# Mutating a minibinder against a Pseudomonas DUF1652 protein

The target is a DUF1652 domain-containing protein from Pseudomonas.

Target sequence: MFLSALELRNIIESSFLPKRCQCSLSPDLTMTVKVYADKQTDHVDLLVTGINAKRLTGSREINDLIAELRSDIQHRAEFRPLHLDRKAI

Starting binder sequence: SNELEQVYEMLKEQGKEMKEAGYSEDKIKKILTQIFKLMFKDDGISDYEIDEFIDEVLEYVFFNQ

Folding the sequences together gives this model.
């Protein structure tokens, strides 16, 4: 139909380079995206769960998701990311 | 249109970040081309047209330092 699970993960993970990104897709098509601050650290810039991948039916939906996630990363950096504080234990 | 312009701006931003992180122009080209191809898979855009679009992105990234 549109992208396979592998293709979708590849485009999402590639779209945040040079940052490391892990994208997982559950059997019910629920997506989790985890973006790290850089390649050399385990600090997380963004963790979003519960993304409905069934709605990613074309380039518009995929682009809108990527743009939203990139905006969320920038917004979190401006507010002293709470998840980074909890992960810095 | 508006969607293509938004993707163009996003790829320019990502390309600049990758260049600053030390990625070669060739590697940036391969990665951004793959992103574009997958994103517009159903839009009937030829490989030739994709290469021209990505070359414009790369010119911005490496010319506008």
């Amino acid at each position: 139909m549109f992208l396979s699970a592998l293709e979708l993960r590849n485009i999402i993970e590639s779209s945040f380079l040079p940052k490391r990104c892990q994208c997982s897709l559950s059997p019910d098509l629920t997506m989790t995206v985890k973006v790290y601050a850089d390649k050399q650290t385990d600090h997380v810039d963004l963790l979003v769960t519960g993304i409905n991948a069934k709605r990613l039916t074309g380039s518009r939906e995929i682009n809108d998701l990527i743009a939203e996630l990139r905006s969320d990363i920038q917004h979190r950096a401006e507010f002293r990311p709470l998840h980074l504080d909890r992960k810095a234990i | 249109s508006n969607e293509l312009e938004q993707v163009y701006e996003m790829l320019k931003e990502q390309g600049k970040e990758m260049k600053e992180a030390g990625y070669s122009e060739d590697k940036i080209k391969k990665i951004l081309t793959q992103i574009f191809k997958l994103m517009f898979k159903d839009d009937g855009i030829s490989d030739y047209e994709i290469d021209e679009f990505i070359d414009e992105v790369l010119e911005y990234v490496f010319f506008n330092q």

All structures and effects on binding described here are computed predictions, not measurements.

## 1. p.Gln34Asn

The mutation p.Gln34Asn, in binder helix 2, raises predicted affinity over the starting design. Gln34 only grazes target Asn10, whereas Asn34 hydrogen bonds to it, and binder Leu38 also comes to rest against that residue. Shortening the side chain by a methylene probably positions the amide better. This mutant becomes the running best.

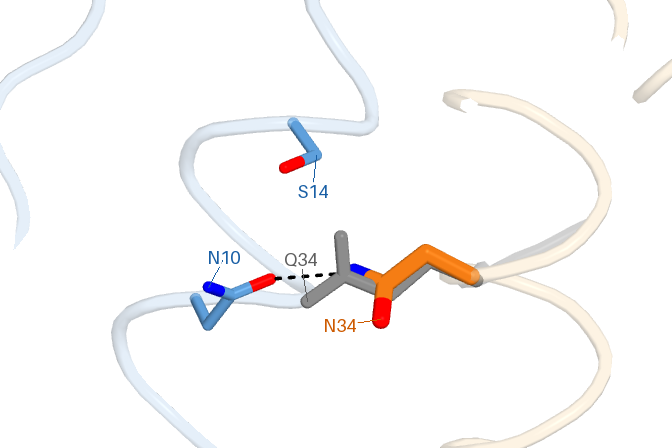
p.Gln34Asn beside target Asn10 and Ser14, with the old side chain gray, the new one orange and target residues blue. Each close-up shows one of several predicted models, with close polar atoms joined by dashes; the description keeps to bonds found in a majority of the models.

## 2. p.Ile31Leu

The helix 2 mutant p.Ile31Leu is inferior by the score and is set aside. Both isomers lie against target Leu17, and binder Asp43 even gains a hydrogen bond to target Ser59. The contacts do not explain the decline, although isoleucine's branching may fit better here.

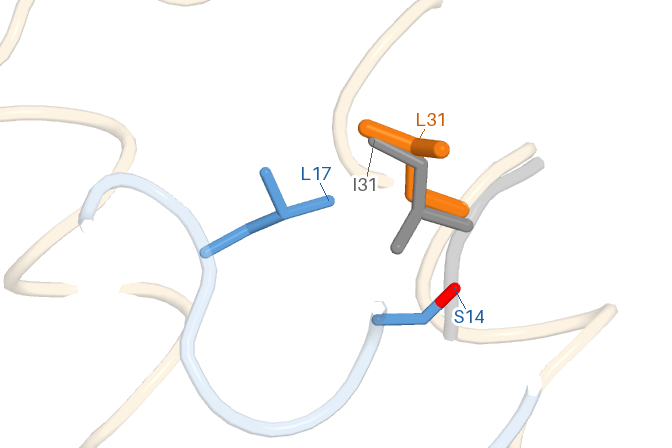
p.Ile31Leu with target Ser14 and Leu17.

## 3. p.Glu17Asp/p.Ile35Leu/p.Lys41Val

With p.Glu17Asp/p.Ile35Leu/p.Lys41Val, predicted affinity falls sharply. In helix 1, the shorter Asp17 trades a salt bridge with target Arg70 for contact with target Leu17. In helix 2, Leu35 keeps target Ile11 but loses Ser14, while Val41 in the following loop cannot replace lysine's salt bridge to target Glu7. The binder docks differently, perhaps because both charge pairs are gone. The running best stands.

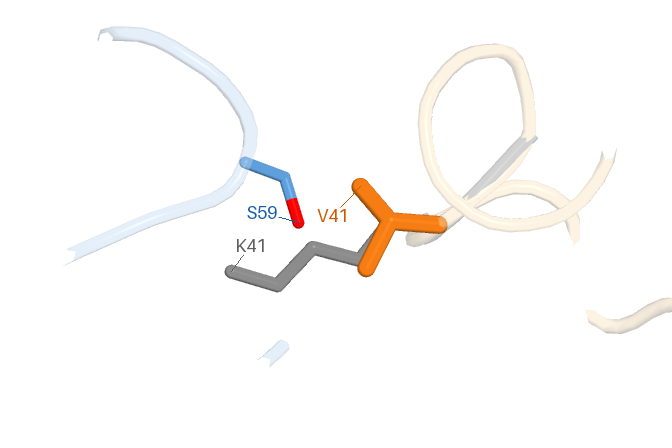
p.Lys41Val near target Ser59, with the old binder superimposed on the new pose.

## 4. p.Met10Ile/p.Asn64Leu

The calculation favors p.Met10Ile/p.Asn64Leu, and both mutations are carried forward. In helix 1, Met10 contacts target Ile66 and Arg70, whereas Ile10 sits against target Ala67. Binder Gln6 gains contact with target Asn63, and binder Glu13 pairs with Arg70. Binder position 64, in helix 3, has no lasting target contact before or after. The compact isoleucine may suit the small alanine opposite it, but neither mutation is tested alone.

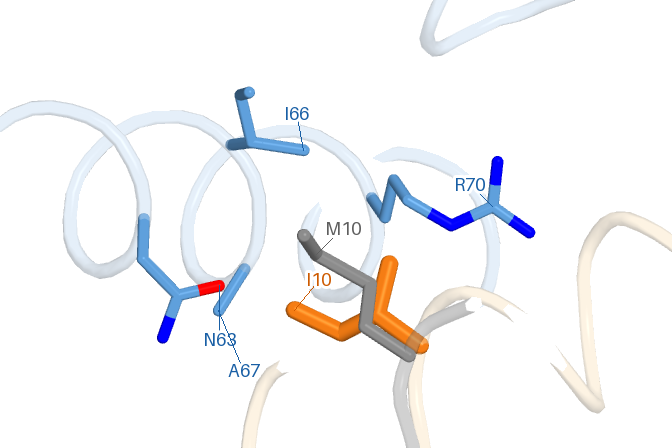
p.Met10Ile with target Asn63, Ile66, Ala67 and Arg70.

## 5. p.Glu3Lys/p.Glu17Pro/p.Asp43Lys

The mutant p.Glu3Lys/p.Glu17Pro/p.Asp43Lys is far inferior by the score and is discarded. In an altered pose, Lys3 of helix 1 leaves target Ser59 and Arg60 to pair with target Glu7. Pro17 touches target Arg70 without the former salt bridge, and loop residue Lys43 has no stable partner. Both the charge reversals and a proline within the helix could contribute.

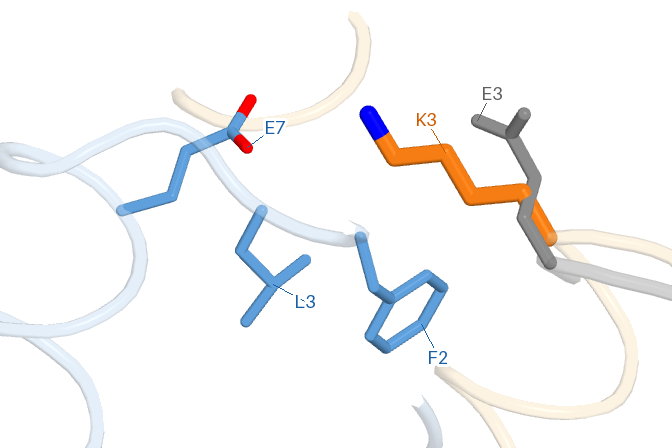
p.Glu3Lys near target Phe2, Leu3 and Glu7, with the old binder overlaid on the new pose.

## 6. p.Gln14Leu/p.Tyr23Ile

Predicted affinity falls steeply for p.Gln14Leu/p.Tyr23Ile, so neither mutation is kept. Gln14, in helix 1, hydrogen bonds to the backbone of target Ser14 and Leu17. Leucine nestles against target Ser15, Phe16 and Leu17, but its side chain cannot form such bonds. In the adjoining loop, Ile23 retains little of tyrosine's contact with target Pro18. Unsatisfied backbone groups and looser packing are both plausible costs.

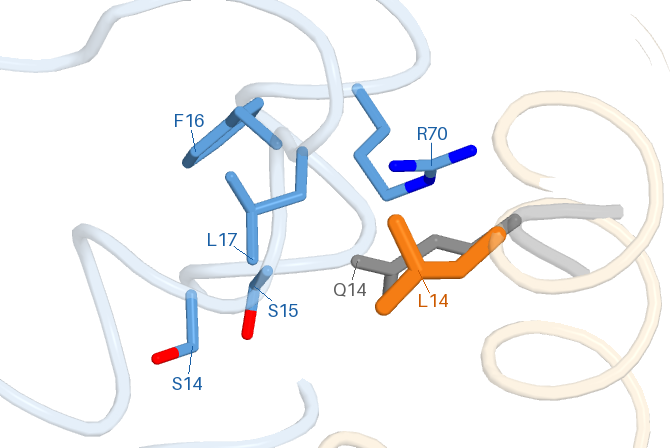
p.Gln14Leu with target Ser14, Ser15, Phe16, Leu17 and Arg70.

## 7. p.Glu3Phe/p.Val7Pro/p.Ala21Met

The helix 1 mutant p.Glu3Phe/p.Val7Pro/p.Ala21Met is about level by the score and is not adopted. Phe3 gives up glutamate's contacts with target Ser59 and Arg60, while Pro7 and Met21 preserve packing against target Asn63 and Pro18, respectively. Binder Glu13 also loses its salt bridge to target Arg70. The contacts leave unclear why these losses are tolerated.

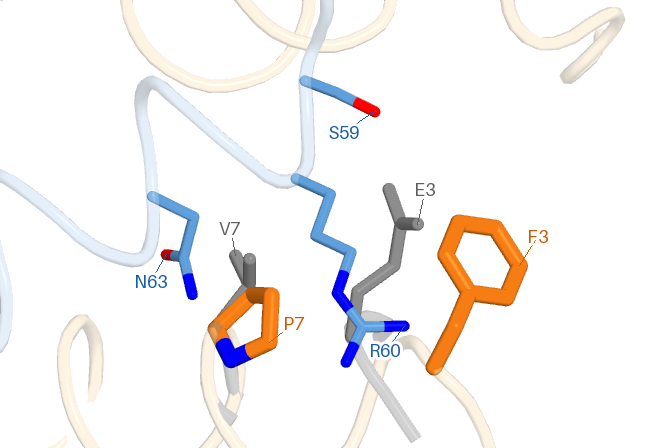
p.Glu3Phe/p.Val7Pro with target Ser59, Arg60 and Asn63.

## 8. p.Val7Phe

On its own, p.Val7Phe in helix 1 leaves predicted affinity essentially unchanged. Either side chain leans on target Asn63. Nearby hydrogen bonds rearrange, with binder Glu3 switching from target Ser59 to Asn63, and binder Gln6 from target Asn63 to Asp64. These exchanges may cancel out, and the running best keeps valine.

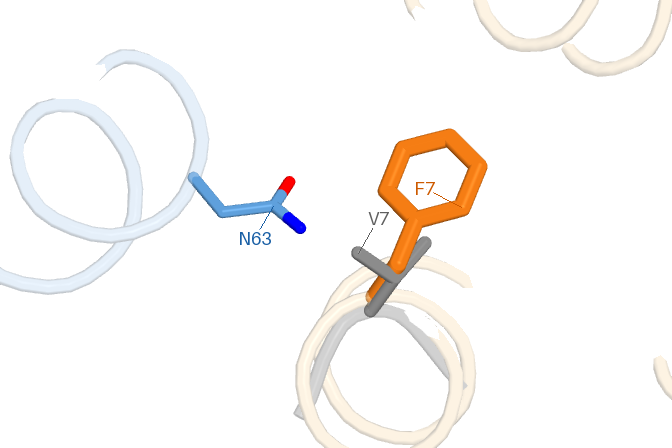
p.Val7Phe beside target Asn63.

## 9. p.Ile31Met/p.Lys41Gly

The pair p.Ile31Met/p.Lys41Gly is strongly disfavored by the calculation and is dropped. Binder Met31 still meets target Leu17, but Gly41 forfeits both the packing against target Leu3 and the salt bridge to target Glu7. Glycine may also loosen the loop. Since position 31 is sensitive even to leucine, either mutation could be responsible.

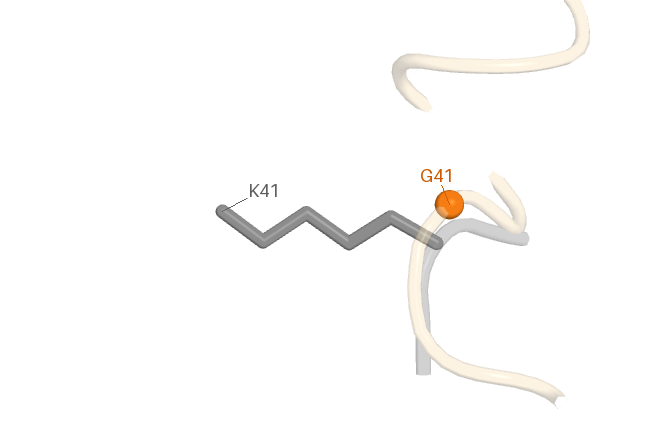
p.Lys41Gly, with the old binder superimposed on the new pose and no target residue near enough to draw.

## 10. p.Glu13Ile/p.Asn34Leu

Combining p.Glu13Ile/p.Asn34Leu gives a mutant far inferior by the score. In helix 1, Ile13 loses the salt bridge to target Arg70 and a hydrogen bond to target Gln74. Binder Leu34 touches target Glu7 instead of bonding to Asn10, and the pose changes. Hydrocarbon side chains seem poorly matched to these polar partners, and neither is retained.

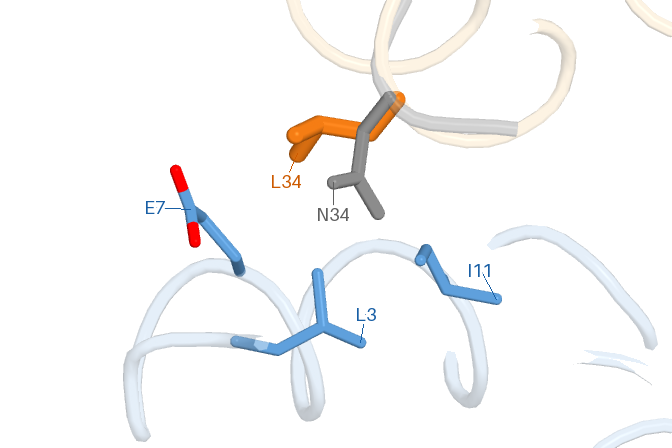
p.Asn34Leu near target Leu3, Glu7 and Ile11, with the old binder overlaid on the new pose.

## 11. p.Leu38Tyr/p.Phe40Leu

The helix 2 mutations p.Leu38Tyr/p.Phe40Leu bring a large fall in predicted affinity and are rejected. Tyr38 keeps target Glu7 and Ile11 but exchanges Asn10 for Leu3, while Leu40 scarcely reaches target Ser59, where phenylalanine rested. Binder Asn34 loses its bond to target Asn10, and binder Met39 leaves target Ile11. The bulkier tyrosine may displace its neighbors, though the smaller residue 40 could also matter.

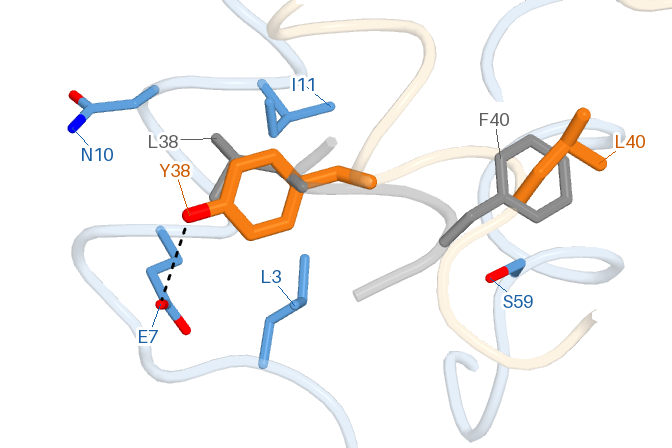
p.Leu38Tyr/p.Phe40Leu with target Leu3, Glu7, Asn10, Ile11 and Ser59.

## 12. p.Glu17Asp/p.Tyr23Glu

The calculation disfavors p.Glu17Asp/p.Tyr23Glu, leaving the running best in place. Binder Asp17 preserves the salt bridge to target Arg70, and Glu23 in the loop adds one to target Lys39. Neither covers target Pro18 as its predecessor did. The extra ion pair apparently fails to repay the lost nonpolar contact.

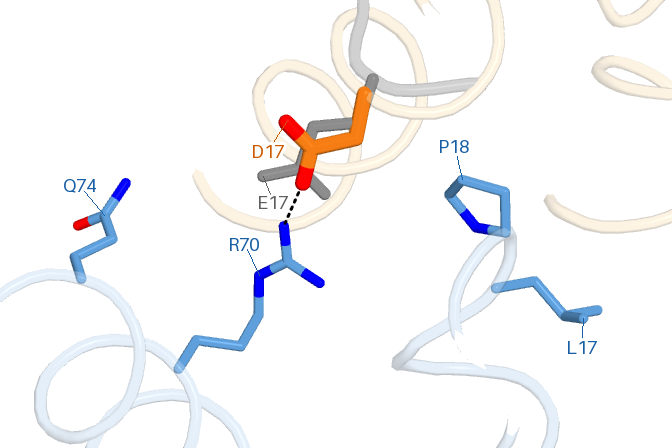
p.Glu17Asp with target Leu17, Pro18, Arg70 and Gln74.

## 13. p.Glu17Pro/p.Ala21Asn

For p.Glu17Pro/p.Ala21Asn, both in helix 1, predicted affinity falls greatly. Binder Pro17 loses target Arg70 and Pro18 and only brushes target Leu17. Binder Asn21 keeps alanine's contact with Pro18 and adds Leu17, in a different overall pose. Proline lacks a backbone amide hydrogen and may distort the helix as well as removing its charge pair. The mutant is set aside.

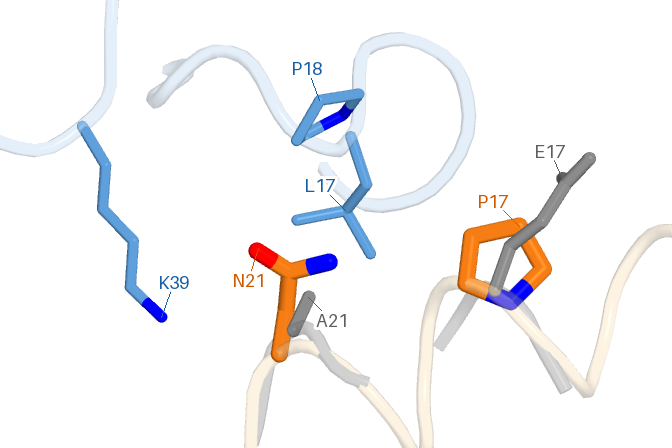
p.Glu17Pro/p.Ala21Asn near target Leu17, Pro18 and Lys39, with the old binder superimposed on the new pose.

## 14. p.Val7Phe/p.Lys16Val/p.Phe40Tyr

The mutant p.Val7Phe/p.Lys16Val/p.Phe40Tyr is superior by the score and becomes the running best. In helix 2, Tyr40 stays against target Ser59 and adds a hydrogen bond to target Asn63. In helix 1, Phe7 contacts Asn63 as valine did, and position 16 remains without a stable target partner. Binder Asn34 loses its bond to target Asn10. Because p.Val7Phe alone is neutral, the new hydroxyl is a plausible contributor, but its effect is not separated from that of p.Lys16Val.

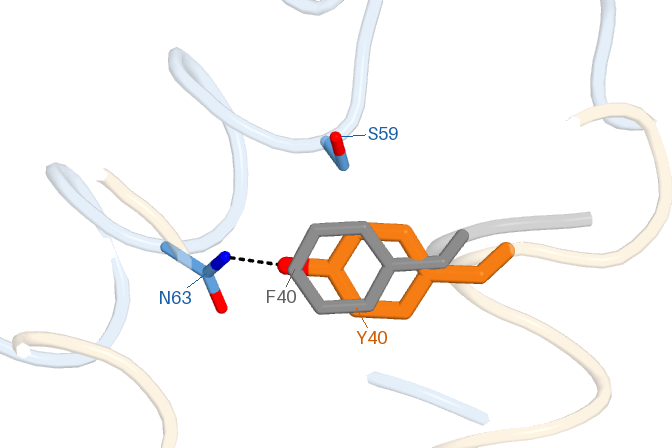
p.Phe40Tyr with target Ser59 and Asn63.

## 15. p.Met39Leu

The calculation shows no clear preference for p.Met39Leu in helix 2, so methionine stays. Leucine maintains contact with target Ile11, Ser59 and Ile62 but not Asn63, and binder Lys41 loses a hydrogen bond to the backbone of target Phe2. Either hydrophobic side chain appears adequate to cover the target's isoleucines.

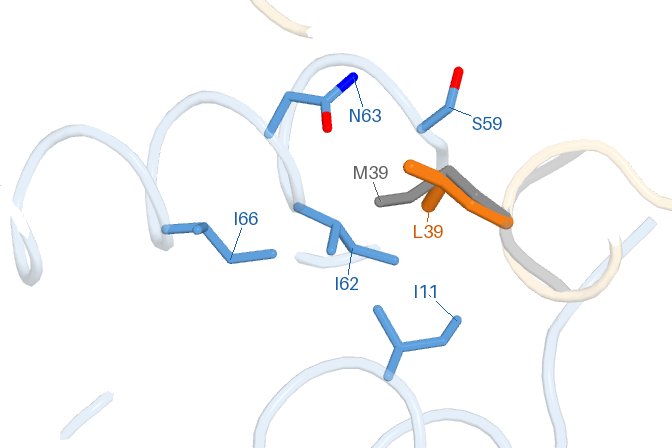
p.Met39Leu with target Ile11, Ser59, Ile62, Asn63 and Ile66.

## 16. p.Glu3Ser/p.Asp42Trp

Predicted affinity holds roughly steady with p.Glu3Ser/p.Asp42Trp, which is not carried forward. Like glutamate, binder Ser3 hydrogen bonds to target Ser59 and Asn63 and touches Arg60, suggesting that a negative charge is unnecessary here. In the loop, Trp42 merely skims the target's N terminus, much as aspartate did.

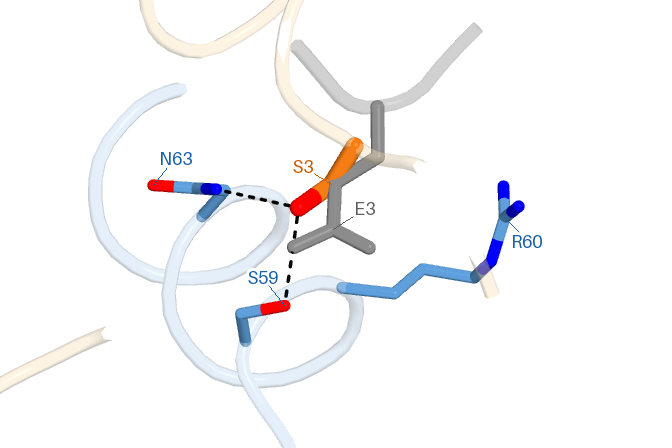
p.Glu3Ser with target Ser59, Arg60 and Asn63.

## 17. p.Ile31Val/p.Leu38Glu/p.Tyr40Arg

In helix 2, p.Ile31Val/p.Leu38Glu/p.Tyr40Arg is heavily disfavored by the calculation. Val31 still contacts target Leu17, and Glu38 keeps target Ile11 but loses Asn10. Arg40 hardly touches target Ser59 and lacks the bond to target Asn63. Placing a carboxylate against isoleucine is probably costly, though all the mutations may contribute. None is kept.

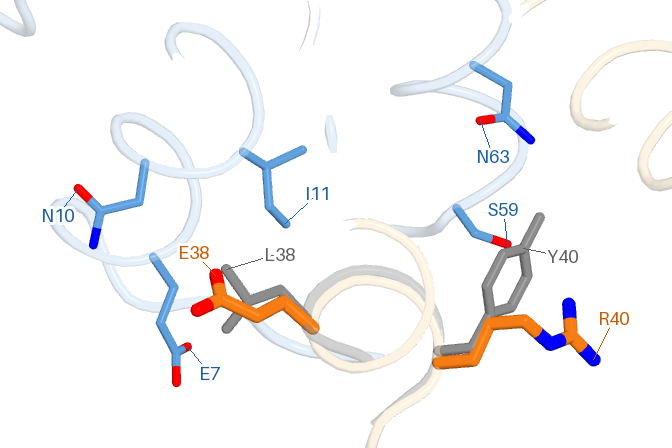
p.Leu38Glu/p.Tyr40Arg with target Glu7, Asn10, Ile11, Ser59 and Asn63.

## 18. p.Gln14His/p.Asn34Gln/p.Tyr40His

By the score, p.Gln14His/p.Asn34Gln/p.Tyr40His is far inferior to the running best and is discarded. In helix 1, His14 reproduces glutamine's bonds to the backbone of target Ser14 and Leu17. In helix 2, Gln34 loses an already faint contact with target Asn10, while His40 loses the bond to target Asn63 and most contact with Ser59. The smaller ring may lack the necessary reach, but its effect is not isolated.

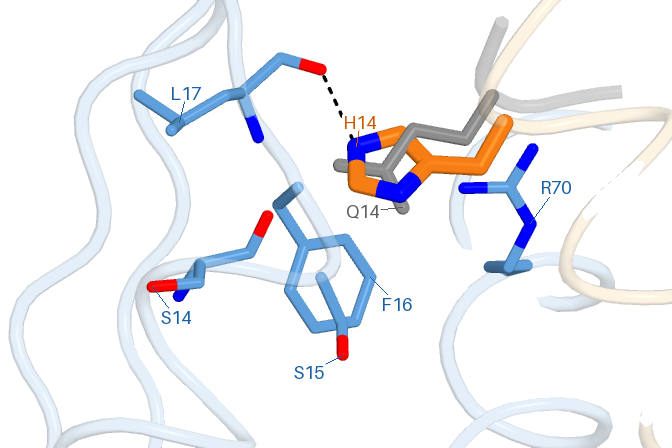
p.Gln14His with target Ser14, Ser15, Phe16, Leu17 and Arg70.

## The final design and what the target wants

The best design overall is mutant 14, whose predicted affinity is far above that of the start and whose interface is modelled with confidence. It carries p.Val7Phe/p.Met10Ile/p.Lys16Val/p.Gln34Asn/p.Phe40Tyr/p.Asn64Leu.

Final binder sequence: SNELEQFYEILKEQGVEMKEAGYSEDKIKKILTNIFKLMYKDDGISDYEIDEFIDEVLEYVFFLQ

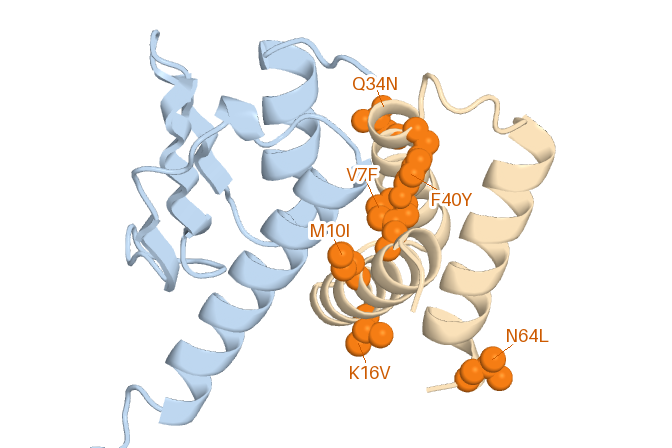
The final complex, with the target pale blue, the binder pale orange and side chains that differ from the start as orange spheres.

The predictions favor a binder with closely fitted nonpolar side chains: Ile10 against target Ile66 and Ala67, Met18 and Ile31 against target Leu17, Tyr23 against target Pro18, and Leu38 with methionine or leucine at 39 against target Ile11.

Around these, they favor polar groups that reach specific partners: binder Gln14 for the backbone of target Ser14 and Leu17, binder Glu13 and Glu17 for target Arg70, binder Tyr40 for target Asn63, and binder Lys41 for target Glu7. Asparagine is preferred to glutamine at binder position 34, although its hydrogen bond does not persist. Binder positions 3, 7 and 42 tolerate some variety.

Most of these preferences are inferred from combined mutations. With that caution, the predictions argue against proline at binder position 17, tyrosine or glutamate at 38, replacing Ile31, uncovering target Pro18, or removing the polar interactions of binder Gln14, Glu17, Tyr40 and Lys41.